# Mutating a nanobody against a Flavobacteriales DUF4168 protein

An aspartate on a short loop between two helical stretches was the most distinctive residue of the site, offering a negative charge just where the chain turned. It belonged to the target, a DUF4168 domain-containing protein from Flavobacteriales, and the binder was a 119-residue nanobody. All structures and binding effects described here were computed, and nothing was measured.

Target sequence, possibly one domain of the protein: MKKLFLTLTLALASTALFAQIPSMNSMGIDPGKQTDMLMEQLASKIDMSDEQVAKMTDIHNEFFKAADKIVESGTMEQMNKLMGEKDSKVQSLLSKEDFIKYKEVTKQSTGALLDKMRKKSKE

Starting nanobody: QVQLQESGGGLVQSGGSLRLSCAASRNISSLVKMGWYRQAPGNQRELVASIRSDGTTKYVDSVKGRFTISRDIAENTVYLQMNSLNPEDTAVYYCKGTTVGSGRRNHYWGKGTQVTVSS

This is the structural model for those sequences.
Amino acid sequence: MKKLFLTLTLALASTALFAQIPSMNSMGIDPGKQTDMLMEQLASKIDMSDEQVAKMTDIHNEFFKAADKIVESGTMEQMNKLMGEKDSKVQSLLSKEDFIKYKEVTKQSTGALLDKMRKKSKE
Amino acid sequence: QVQLQESGGGLVQSGGSLRLSCAASRNISSLVKMGWYRQAPGNQRELVASIRSDGTTKYVDSVKGRFTISRDIAENTVYLQMNSLNPEDTAVYYCKGTTVGSGRRNHYWGKGTQVTVSS
């Protein structure tokens, strides 16, 4: 009985941690704020130069701005193209090892964006 | 702006230990990297140890196994435990913090604390 309650408490705590992971739409429609949160997360795992931080910031400001428009009135094909273009630019800026970390960090938000597009395509 | 204040420096005999503290004016979880640098007279300031916000640490070879960087997020403080000190560790030790935002890295330095190791 007490061990079952402790297990349920840990499961609830794990759920709360997942709820704290930012997604592209959880921050509203402010692409600059979404970019700053992503860049802080990336800088916790990747040691980027000043130039890399500036260029990565520009890439993601443009990405989040375009992604918001595509979610509102675009297609899955447009979103996949946008994500591929963003990934290509990032890959050219980062080492192979850092790009792997980049993809890991962005996996959840990318999945959430694609799920939003799938939901809209069924309407 | 981030303000950093070091403490814990002093005079210690060779083989001794000291623990340096660096208190930050804001939540250190918002600093993507914190670290300790040292500067002996006539030398350039050099990295000693750093810790990223994900907990990853880095040490210069001359201090590996003797120095440990750690942090206490609740106290907004980063520590440098220095064991097996020798006279070559004599320097002013500086705390550094880094933020990332609005397309820039910003660096903040403490005023430094003197560590003197006598033979």
């Amino acid at each position: 009985m007490k061990k079952l309650f402790l297990t349920l408490t840990l499961a609830l705590a794990s759920t709360a941690l997942f709820a704290q992971i930012p997604s592209m739409n959880s921050m509203g429609i402010d692409p600059g704020k979404q970019t700053d949160m992503l860049m802080e997360q990336l800088a916790s795992k990747i040691d980027m130069s000043d130039e890399q931080v500036a260029k990565m910031t520009d890439i993601h400001n443009e990405f989040f701005k375009a992604a918001d428009k595509i979610v509102e009135s675009g297609t899955m094909e447009q979103m996949n193209k946008l994500m591929g273009e963003k990934d290509s630019k990032v890959q050219s800026l980062l080492s192979k090892e850092d790009f792997i970390k980049y993809k890991e960090v962005t996996k959840q938000s990318t999945g959430a964006l694609l799920d939003k597009m799938r939901k809209k395509s069924k309407e | 702006q981030v303000q950093l204040q070091e403490s814990g420096g002093g005079l210690v005999q060779s083989g001794g230990s000291l623990r340096l503290s660096c208190a930050a004016s804001r939540n250190i979880s918002s600093l993507v990297k914190m670290g300790w640098y040292r500067q002996a007279p006539g030398n350039q300031r050099e990295l000693v140890a750093s810790i990223r916000s994900d907990g990853t640490t880095k040490y210069v070879d001359s201090v590996k196994g003797r120095f440990t960087i750690s942090r206490d997020i609740a106290e907004n403080t980063v520590y440098l435990q220095m064991n097996s000190l020798n006279p070559e560790d004599t320097a002013v030790y500086y705390c550094k913090g880094t933020t990332v935002g609005s397309g820039r890295r910003n660096h903040y330095w403490g005023k430094g604390t003197q560590v003197t190791v006598s033979s």

Residues were numbered sequentially along each chain, without an antibody numbering scheme. The site ran from the target's helix bearing D36 to K45, through the I46–S49 loop with its aspartate D47, into the helix bearing D50 to T57.

In the starting model, the binder's K33 in CDR1 formed a salt bridge with target D47, while its neighbor V32 rested on target A43. From CDR2, R52 and D54 lay against target S44. In CDR3, V100 covered target M39 and A43, S102 hydrogen-bonded through its backbone to target D36, and R105 reached target M48 to V53. This design served as the current lead when the trials began, and every mutation below was made in the binder.

## Trial 1: D54→A, V100→K, S102→R, G103→D

Together, D54→A in CDR2 and V100→K, S102→R and G103→D in CDR3 were predicted to be severely damaging. The variant could not be placed reliably on the target, so there were no new contacts to interpret.

D54 had leaned on target S44 and K45, V100 on M39 and A43, and S102 had bonded to D36. G103 had only grazed target V53, A54 and T57. Three new charges in a closely fitted loop, one replacing a hydrophobic contact, may have been hard to accommodate, but no single mutation could be blamed. None was kept.

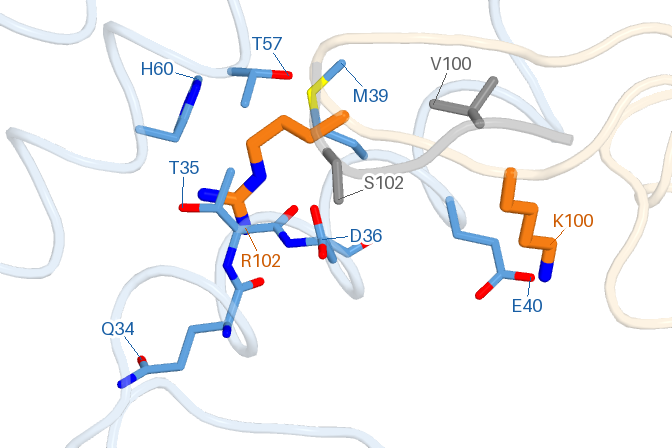
V100→K and S102→R overlaid on the earlier pose near target D36, M39, E40 and T57, with old side chains in gray, new ones in orange and target residues in blue. Only one of the repeated predictions is pictured each time, with dashes for its possible hydrogen bonds; the discussion ignores those that don't recur across predictions.

## Trial 2: S102→Q, R105→K

With S102→Q and R105→K, both in CDR3, predicted affinity rose. Q102 preserved the hydrogen bond to target D36, as expected for a bond made by the binder's backbone.

K105 retained the arginine's salt bridge with target D50 and its hydrogen bond to the M48 backbone. It still lay against V53, but now rested on D50 in place of S49. Lysine thus supplied the same charge with a smaller head group. These modest differences did not clearly explain the gain or show which mutation produced it. The double mutant became the current lead.

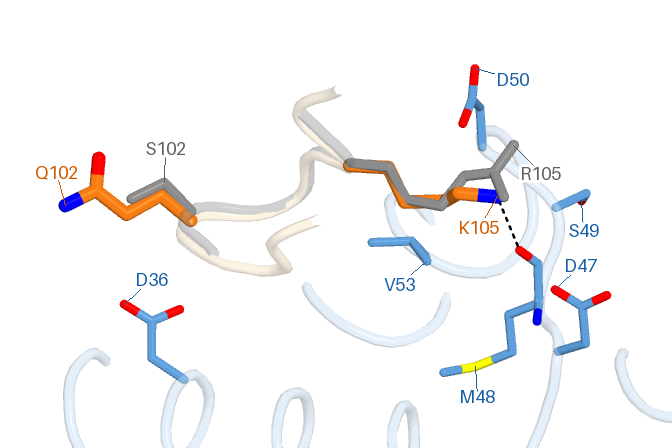
R105→K and S102→Q beside target D36, M48, S49, D50 and V53.

## Trial 3: R52→Q

The single CDR2 mutation R52→Q was predicted to be damaging. In the current lead's model, R52 hydrogen-bonded to the backbone of target A43 and I46, lay along D47 and formed a salt bridge with it.

Q52 still found the target backbone, at A43 and S44, but no longer engaged I46 or D47. The likely cost was giving up the loop: the shorter, neutral amide replaced neither the charge pairing nor the close fit there. Arginine stayed.

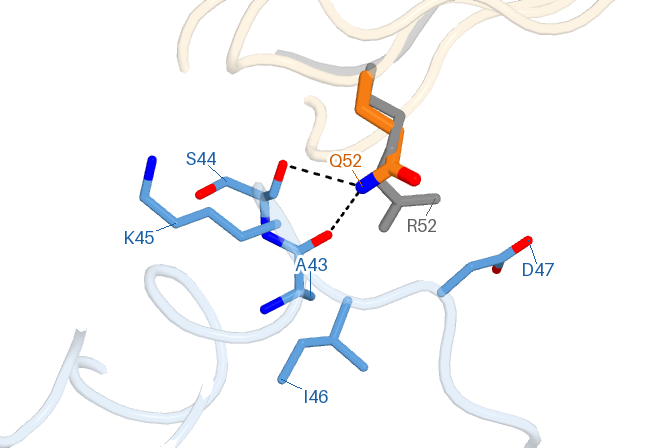
R52→Q next to the target stretch from A43 to D47.

## Trial 4: R52→T, S53→P, D54→E, G101→F

Predicted affinity fell sharply when R52→T, S53→P and D54→E in CDR2 were combined with G101→F in CDR3. T52 only brushed target S44, abandoning the arginine's bonds to A43, I46 and D47.

Other contacts looked attractive. P53 settled against target S44, E54 moved from S44 to a salt bridge with K45, F101 pressed on D36, and the binder's V100 reached V53. Losing the hold on the loop may have outweighed these additions, or proline and phenylalanine may have strained the binder's own loops. The set was discarded.

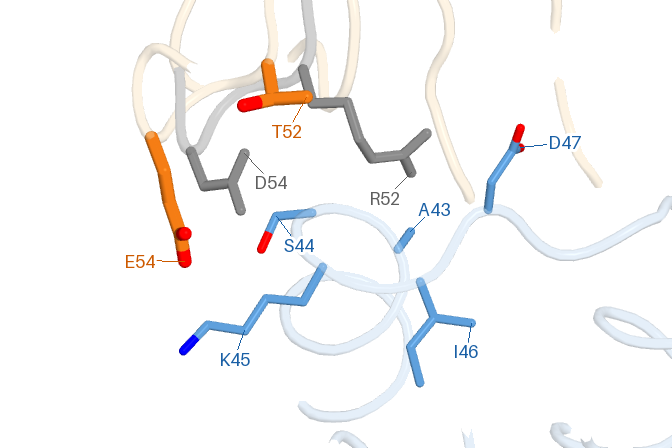
R52→T and D54→E with target A43, S44, K45, I46 and D47.

## Trial 5: S30→A

S30→A in CDR1 was predicted to be tolerated, with essentially no change. Serine and alanine both made only glancing contact with target E40, suggesting that the hydroxyl contributed little. The current lead remained as it was, with S30.

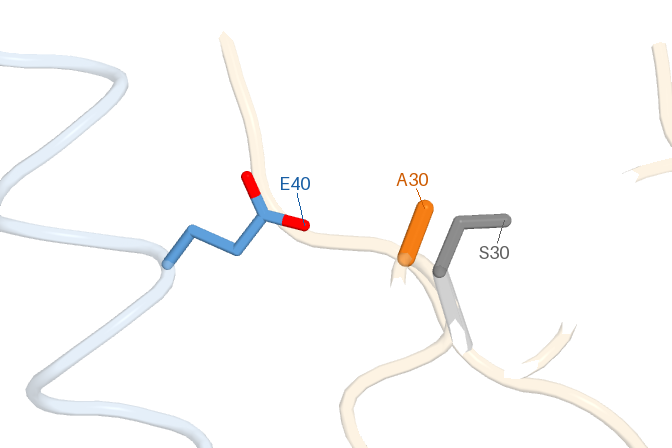
S30→A beside target E40.

## Trial 6: S53→L, G103→A

Pairing S53→L in CDR2 with G103→A in CDR3 was predicted to be highly damaging, and no dependable binding arrangement emerged. Both original residues were small and only skimmed the target, S53 at S44 and G103 at V53, A54 and T57.

Such light contact could mean that there was no room for more, although this pair did not reveal which enlargement mattered. Neither mutation was carried forward.

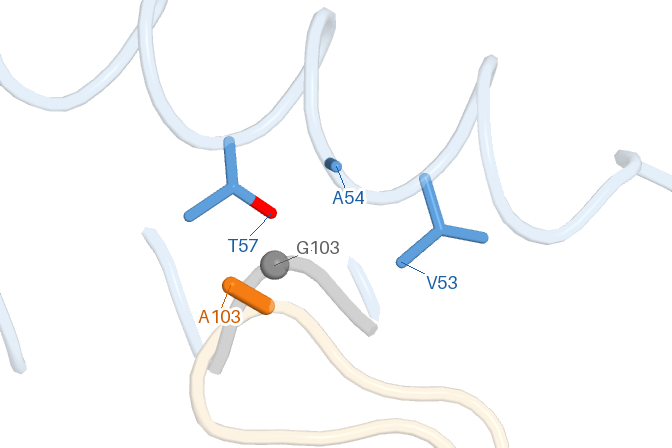
G103→A facing target V53, A54 and T57.

## Trial 7: S30→N, R52→S, S53→Y, K58→D

S30→N in CDR1, with R52→S, S53→Y and K58→D in CDR2, made predicted affinity fall. The nanobody shifted on the target. S52 held no steady contact, while the tyrosine at position 53 spread across target S44, K45, I46 and D47, much of the area the arginine had served.

N30 remained marginal at target E40, and neither residue at position 58 engaged the target consistently. The aromatic ring may have partly made up for the missing arginine, at the price of a changed pose. The current lead was retained.

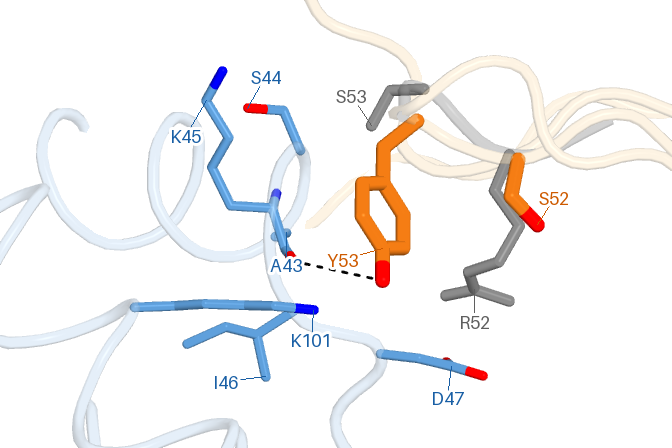
S53→Y and R52→S, with the old binder overlaid on the new pose, near target A43 to D47 and K101.

## Trial 8: S30→F, V32→A, K58→Y, G103→Y

The combination of S30→F, V32→A, K58→Y and G103→Y, spanning all three CDRs, was predicted to be severely damaging. The modelling yielded no trustworthy complex.

V32 had rested on target E40 and A43, and alanine would cover less of that helix. Meanwhile, aromatic rings replaced small residues near target E40 and near V53, A54 and T57, as well as the uninvolved K58. Lost coverage and crowding were both plausible causes. All four mutations were dropped.

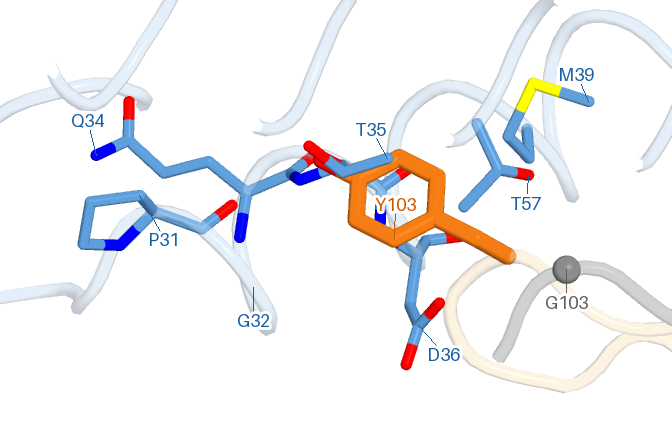
G103→Y overlaid on the earlier pose among target P31, G32, Q34, T35, D36, M39 and T57.

## Trial 9: G103→L

On its own, G103→L sent predicted affinity steeply down. The glycine's faint contact with target V53, A54 and T57 gave way to a variant with no credible docked position.

A leucine facing valine and alanine might seem a natural hydrophobic match. However, glycine allows close approach and backbone angles that other residues resist, and CDR3 probably needed one or both. This isolated result also made position 103 a suspect in trials 1, 6 and 8. Glycine was kept.

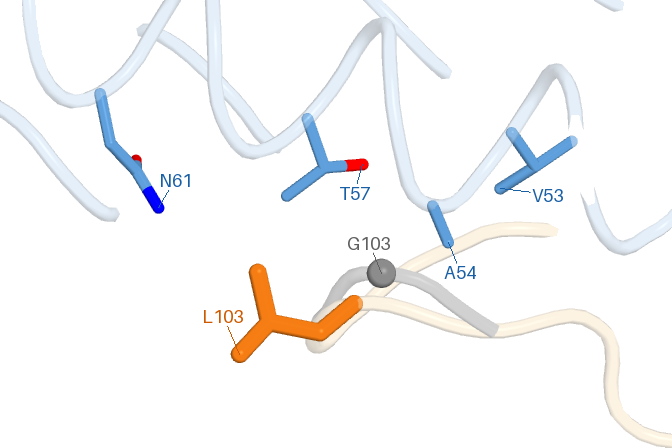
G103→L opposite target V53, A54, T57 and N61.

## Trial 10: S53→G

S53→G in CDR2 was predicted to be advantageous. Position 53 itself still made only slight contact with target S44, but the neighboring binder residue D54 gained a backbone-to-backbone hydrogen bond with it.

Removing the side chain probably let CDR2 bend or approach so that the two main chains could pair. The benefit of a mutation could therefore appear at the residue next door. This variant became the current lead.

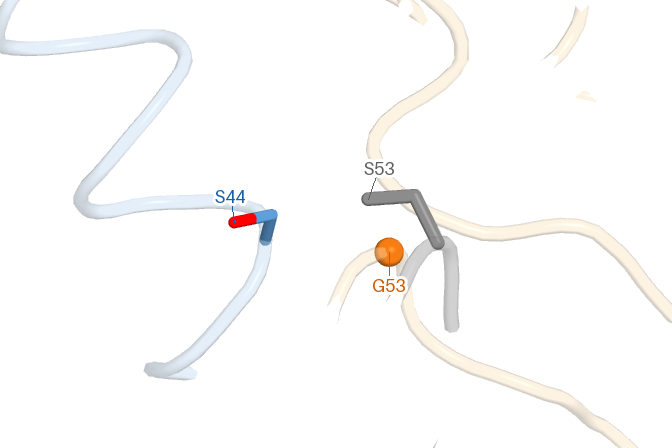
S53→G beside target S44.

## Trial 11: I28→N, S30→A, R52→L, G55→R

Predicted affinity rose with I28→N and S30→A in CDR1 plus R52→L and G55→R in CDR2. In the model of the G53 design, R52 had lain on target S44 and K45, bonded to the K45 backbone and sat near the like charge of target K101. L52 removed that potential repulsion and stretched across S44, K45, I46 and D47.

The binder's K58 gained a salt bridge with target D47, and K33 fitted more closely against the same aspartate. A30 now rested on target E40 and hydrogen-bonded to it through its backbone, while D54 loosened its fit against S44. Positions 28 and 55 made no steady contact before or after.

Unlike glutamine, threonine and serine, leucine covered the target loop, which may explain why arginine could be spared here. Still, the gain belonged to the whole set, and S30→A alone had been neutral earlier. All four mutations entered the current lead.

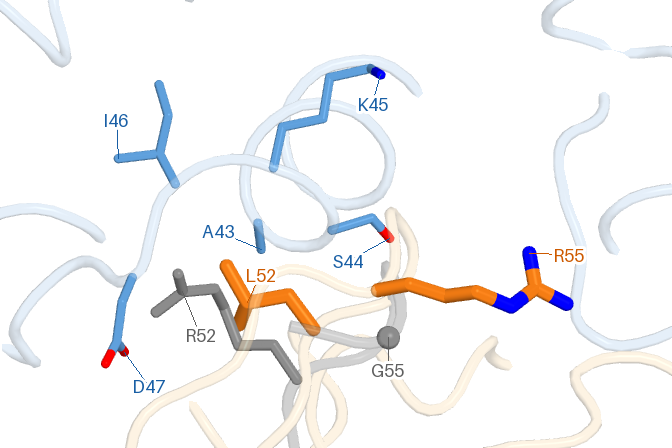
R52→L and G55→R along target A43, S44, K45, I46 and D47.

## Trial 12: V32→L, K58→G

V32→L in CDR1 and K58→G in CDR2 were jointly predicted to be strongly damaging. L32 kept the valine's contacts with target E40 and A43 and extended to S44, and the binder's V100 reached target V53.

However, G58 forfeited the salt bridge with target D47, L52 slipped off that residue, and A30 lost both its hydrogen bond and its fit against E40. The larger leucine may have displaced CDR1 while the missing lysine weakened the hold on the loop. Both mutations were rejected.

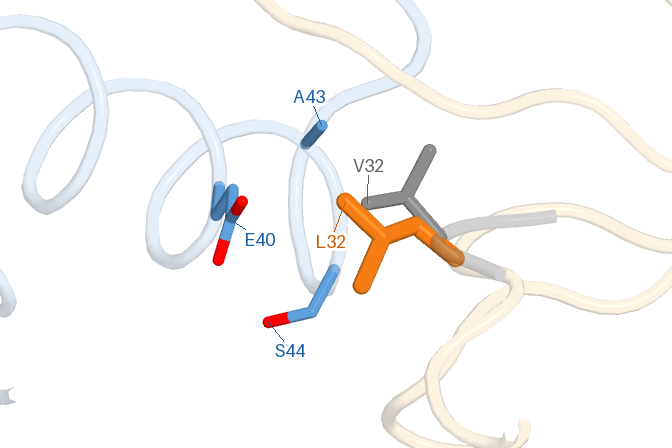
V32→L against target E40, A43 and S44.

## Trial 13: N28→F, S29→N, K58→R, G103→L

After N28→F, S29→N, K58→R and G103→L, predicted affinity fell a long way, and the complex could not be modelled with confidence. In CDR1, N28 had been clear of the target and S29 had only grazed E40. Arginine preserved the charge with which K58 had paired with target D47.

G103→L had produced the same kind of result alone, making it the likeliest cause and leaving the other mutations hard to judge. Nothing was carried forward.

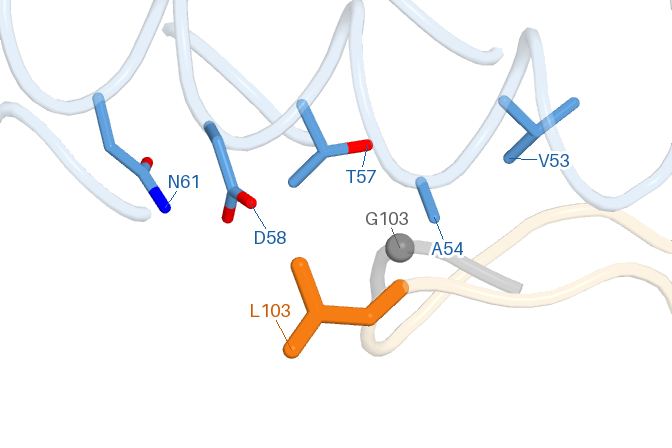
G103→L near target V53, A54, T57, D58 and N61.

## Trial 14: R26→K, L31→I, G53→L, G103→P

R26→K and L31→I in CDR1, together with G53→L and G103→P, were predicted to be very damaging. The CDR1 positions stayed out of steady contact. L53 leaned on target E40 and S44 but lacked the backbone hydrogen bond to S44 that G53 had by then acquired, and P103 came away from the target.

The nanobody moved. Its K33 bonded to the target's M48 backbone, its K96 formed a salt bridge with D50, and its N106 bonded to the D50 backbone. In exchange, A30 lost its bond to target E40, K33 its close fit on D47, and L52 its contact with I46. Replacing both glycines probably disturbed the loop shapes behind the earlier fit. The current lead stood.

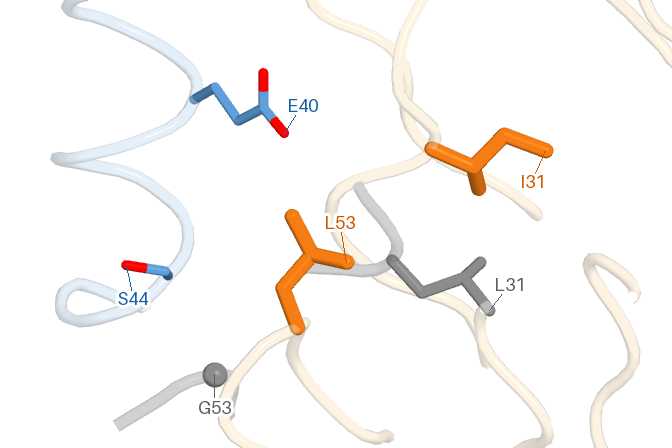
G53→L and L31→I with target E40 and S44.

## Trial 15: V32→Y, G103→V

With V32→Y in CDR1 and G103→V in CDR3, predicted affinity dropped heavily, and no reliable placement was found. Tyrosine may have been too bulky for the valine's spot on target E40 and A43. The branched valine at 103 could equally have obstructed the approach to target V53, A54 and T57. Neither was kept.

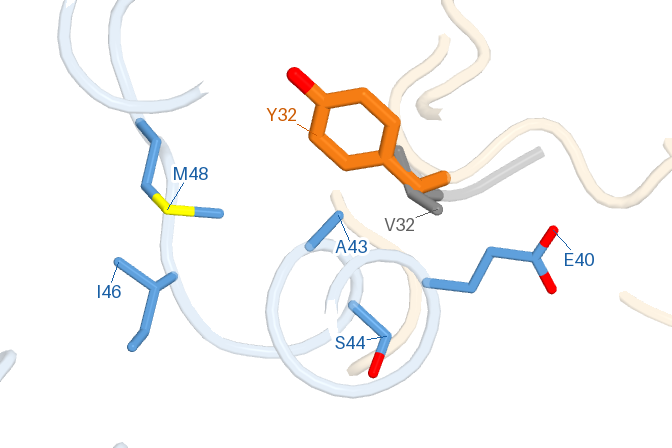
V32→Y beside target E40, A43, S44, I46 and M48.

## The final design

The best design overall came from trial 11 and carried I28→N, S30→A, R52→L, S53→G, G55→R, S102→Q and R105→K. Its predicted affinity was far above that of the starting nanobody, and its interface was modelled with confidence.

Final sequence: QVQLQESGGGLVQSGGSLRLSCAASRNNSALVKMGWYRQAPGNQRELVASILGDRTTKYVDSVKGRFTISRDIAENTVYLQMNSLNPEDTAVYYCKGTTVGQGRKNHYWGKGTQVTVSS

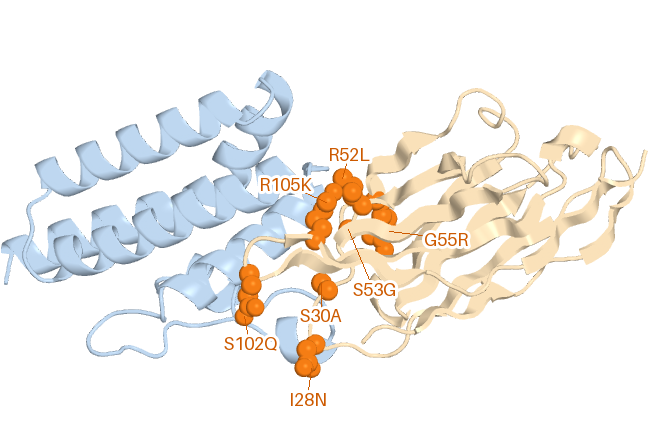
The whole final complex, with the target in pale blue, the binder in pale orange and side chains that differ from the start as orange spheres.

## What the predictions favored

The predictions favored positive side chains at the target's acidic loop and the start of the following helix: binder K33 and K58 paired with D47, and K105 with D50 and the M48 backbone. Position 52 did best with a side chain that engaged the loop, either arginine through polar bonds or, in the final combination, leucine through close contact. Variants with shorter polar residues there fared worse.

Along the target's D36–K45 helix, the models favored compact nonpolar side chains and backbone hydrogen bonds. The binder's V32 and V100 covered E40 and A43, while the main chain of A30 bonded to E40, that of Q102 to D36, and those of G53 and D54 to S44. Several of these preferences rested on combined mutations or on contacts alone.

The clearest predicted preference was for glycine at binder positions 53 and 103. Glycine improved on serine at 53, and every variant that replaced G103 fared far worse, although only leucine was tested alone. The predictions argued against adding bulk at these close approaches, or trading away the hold on target D47 for extra contacts elsewhere.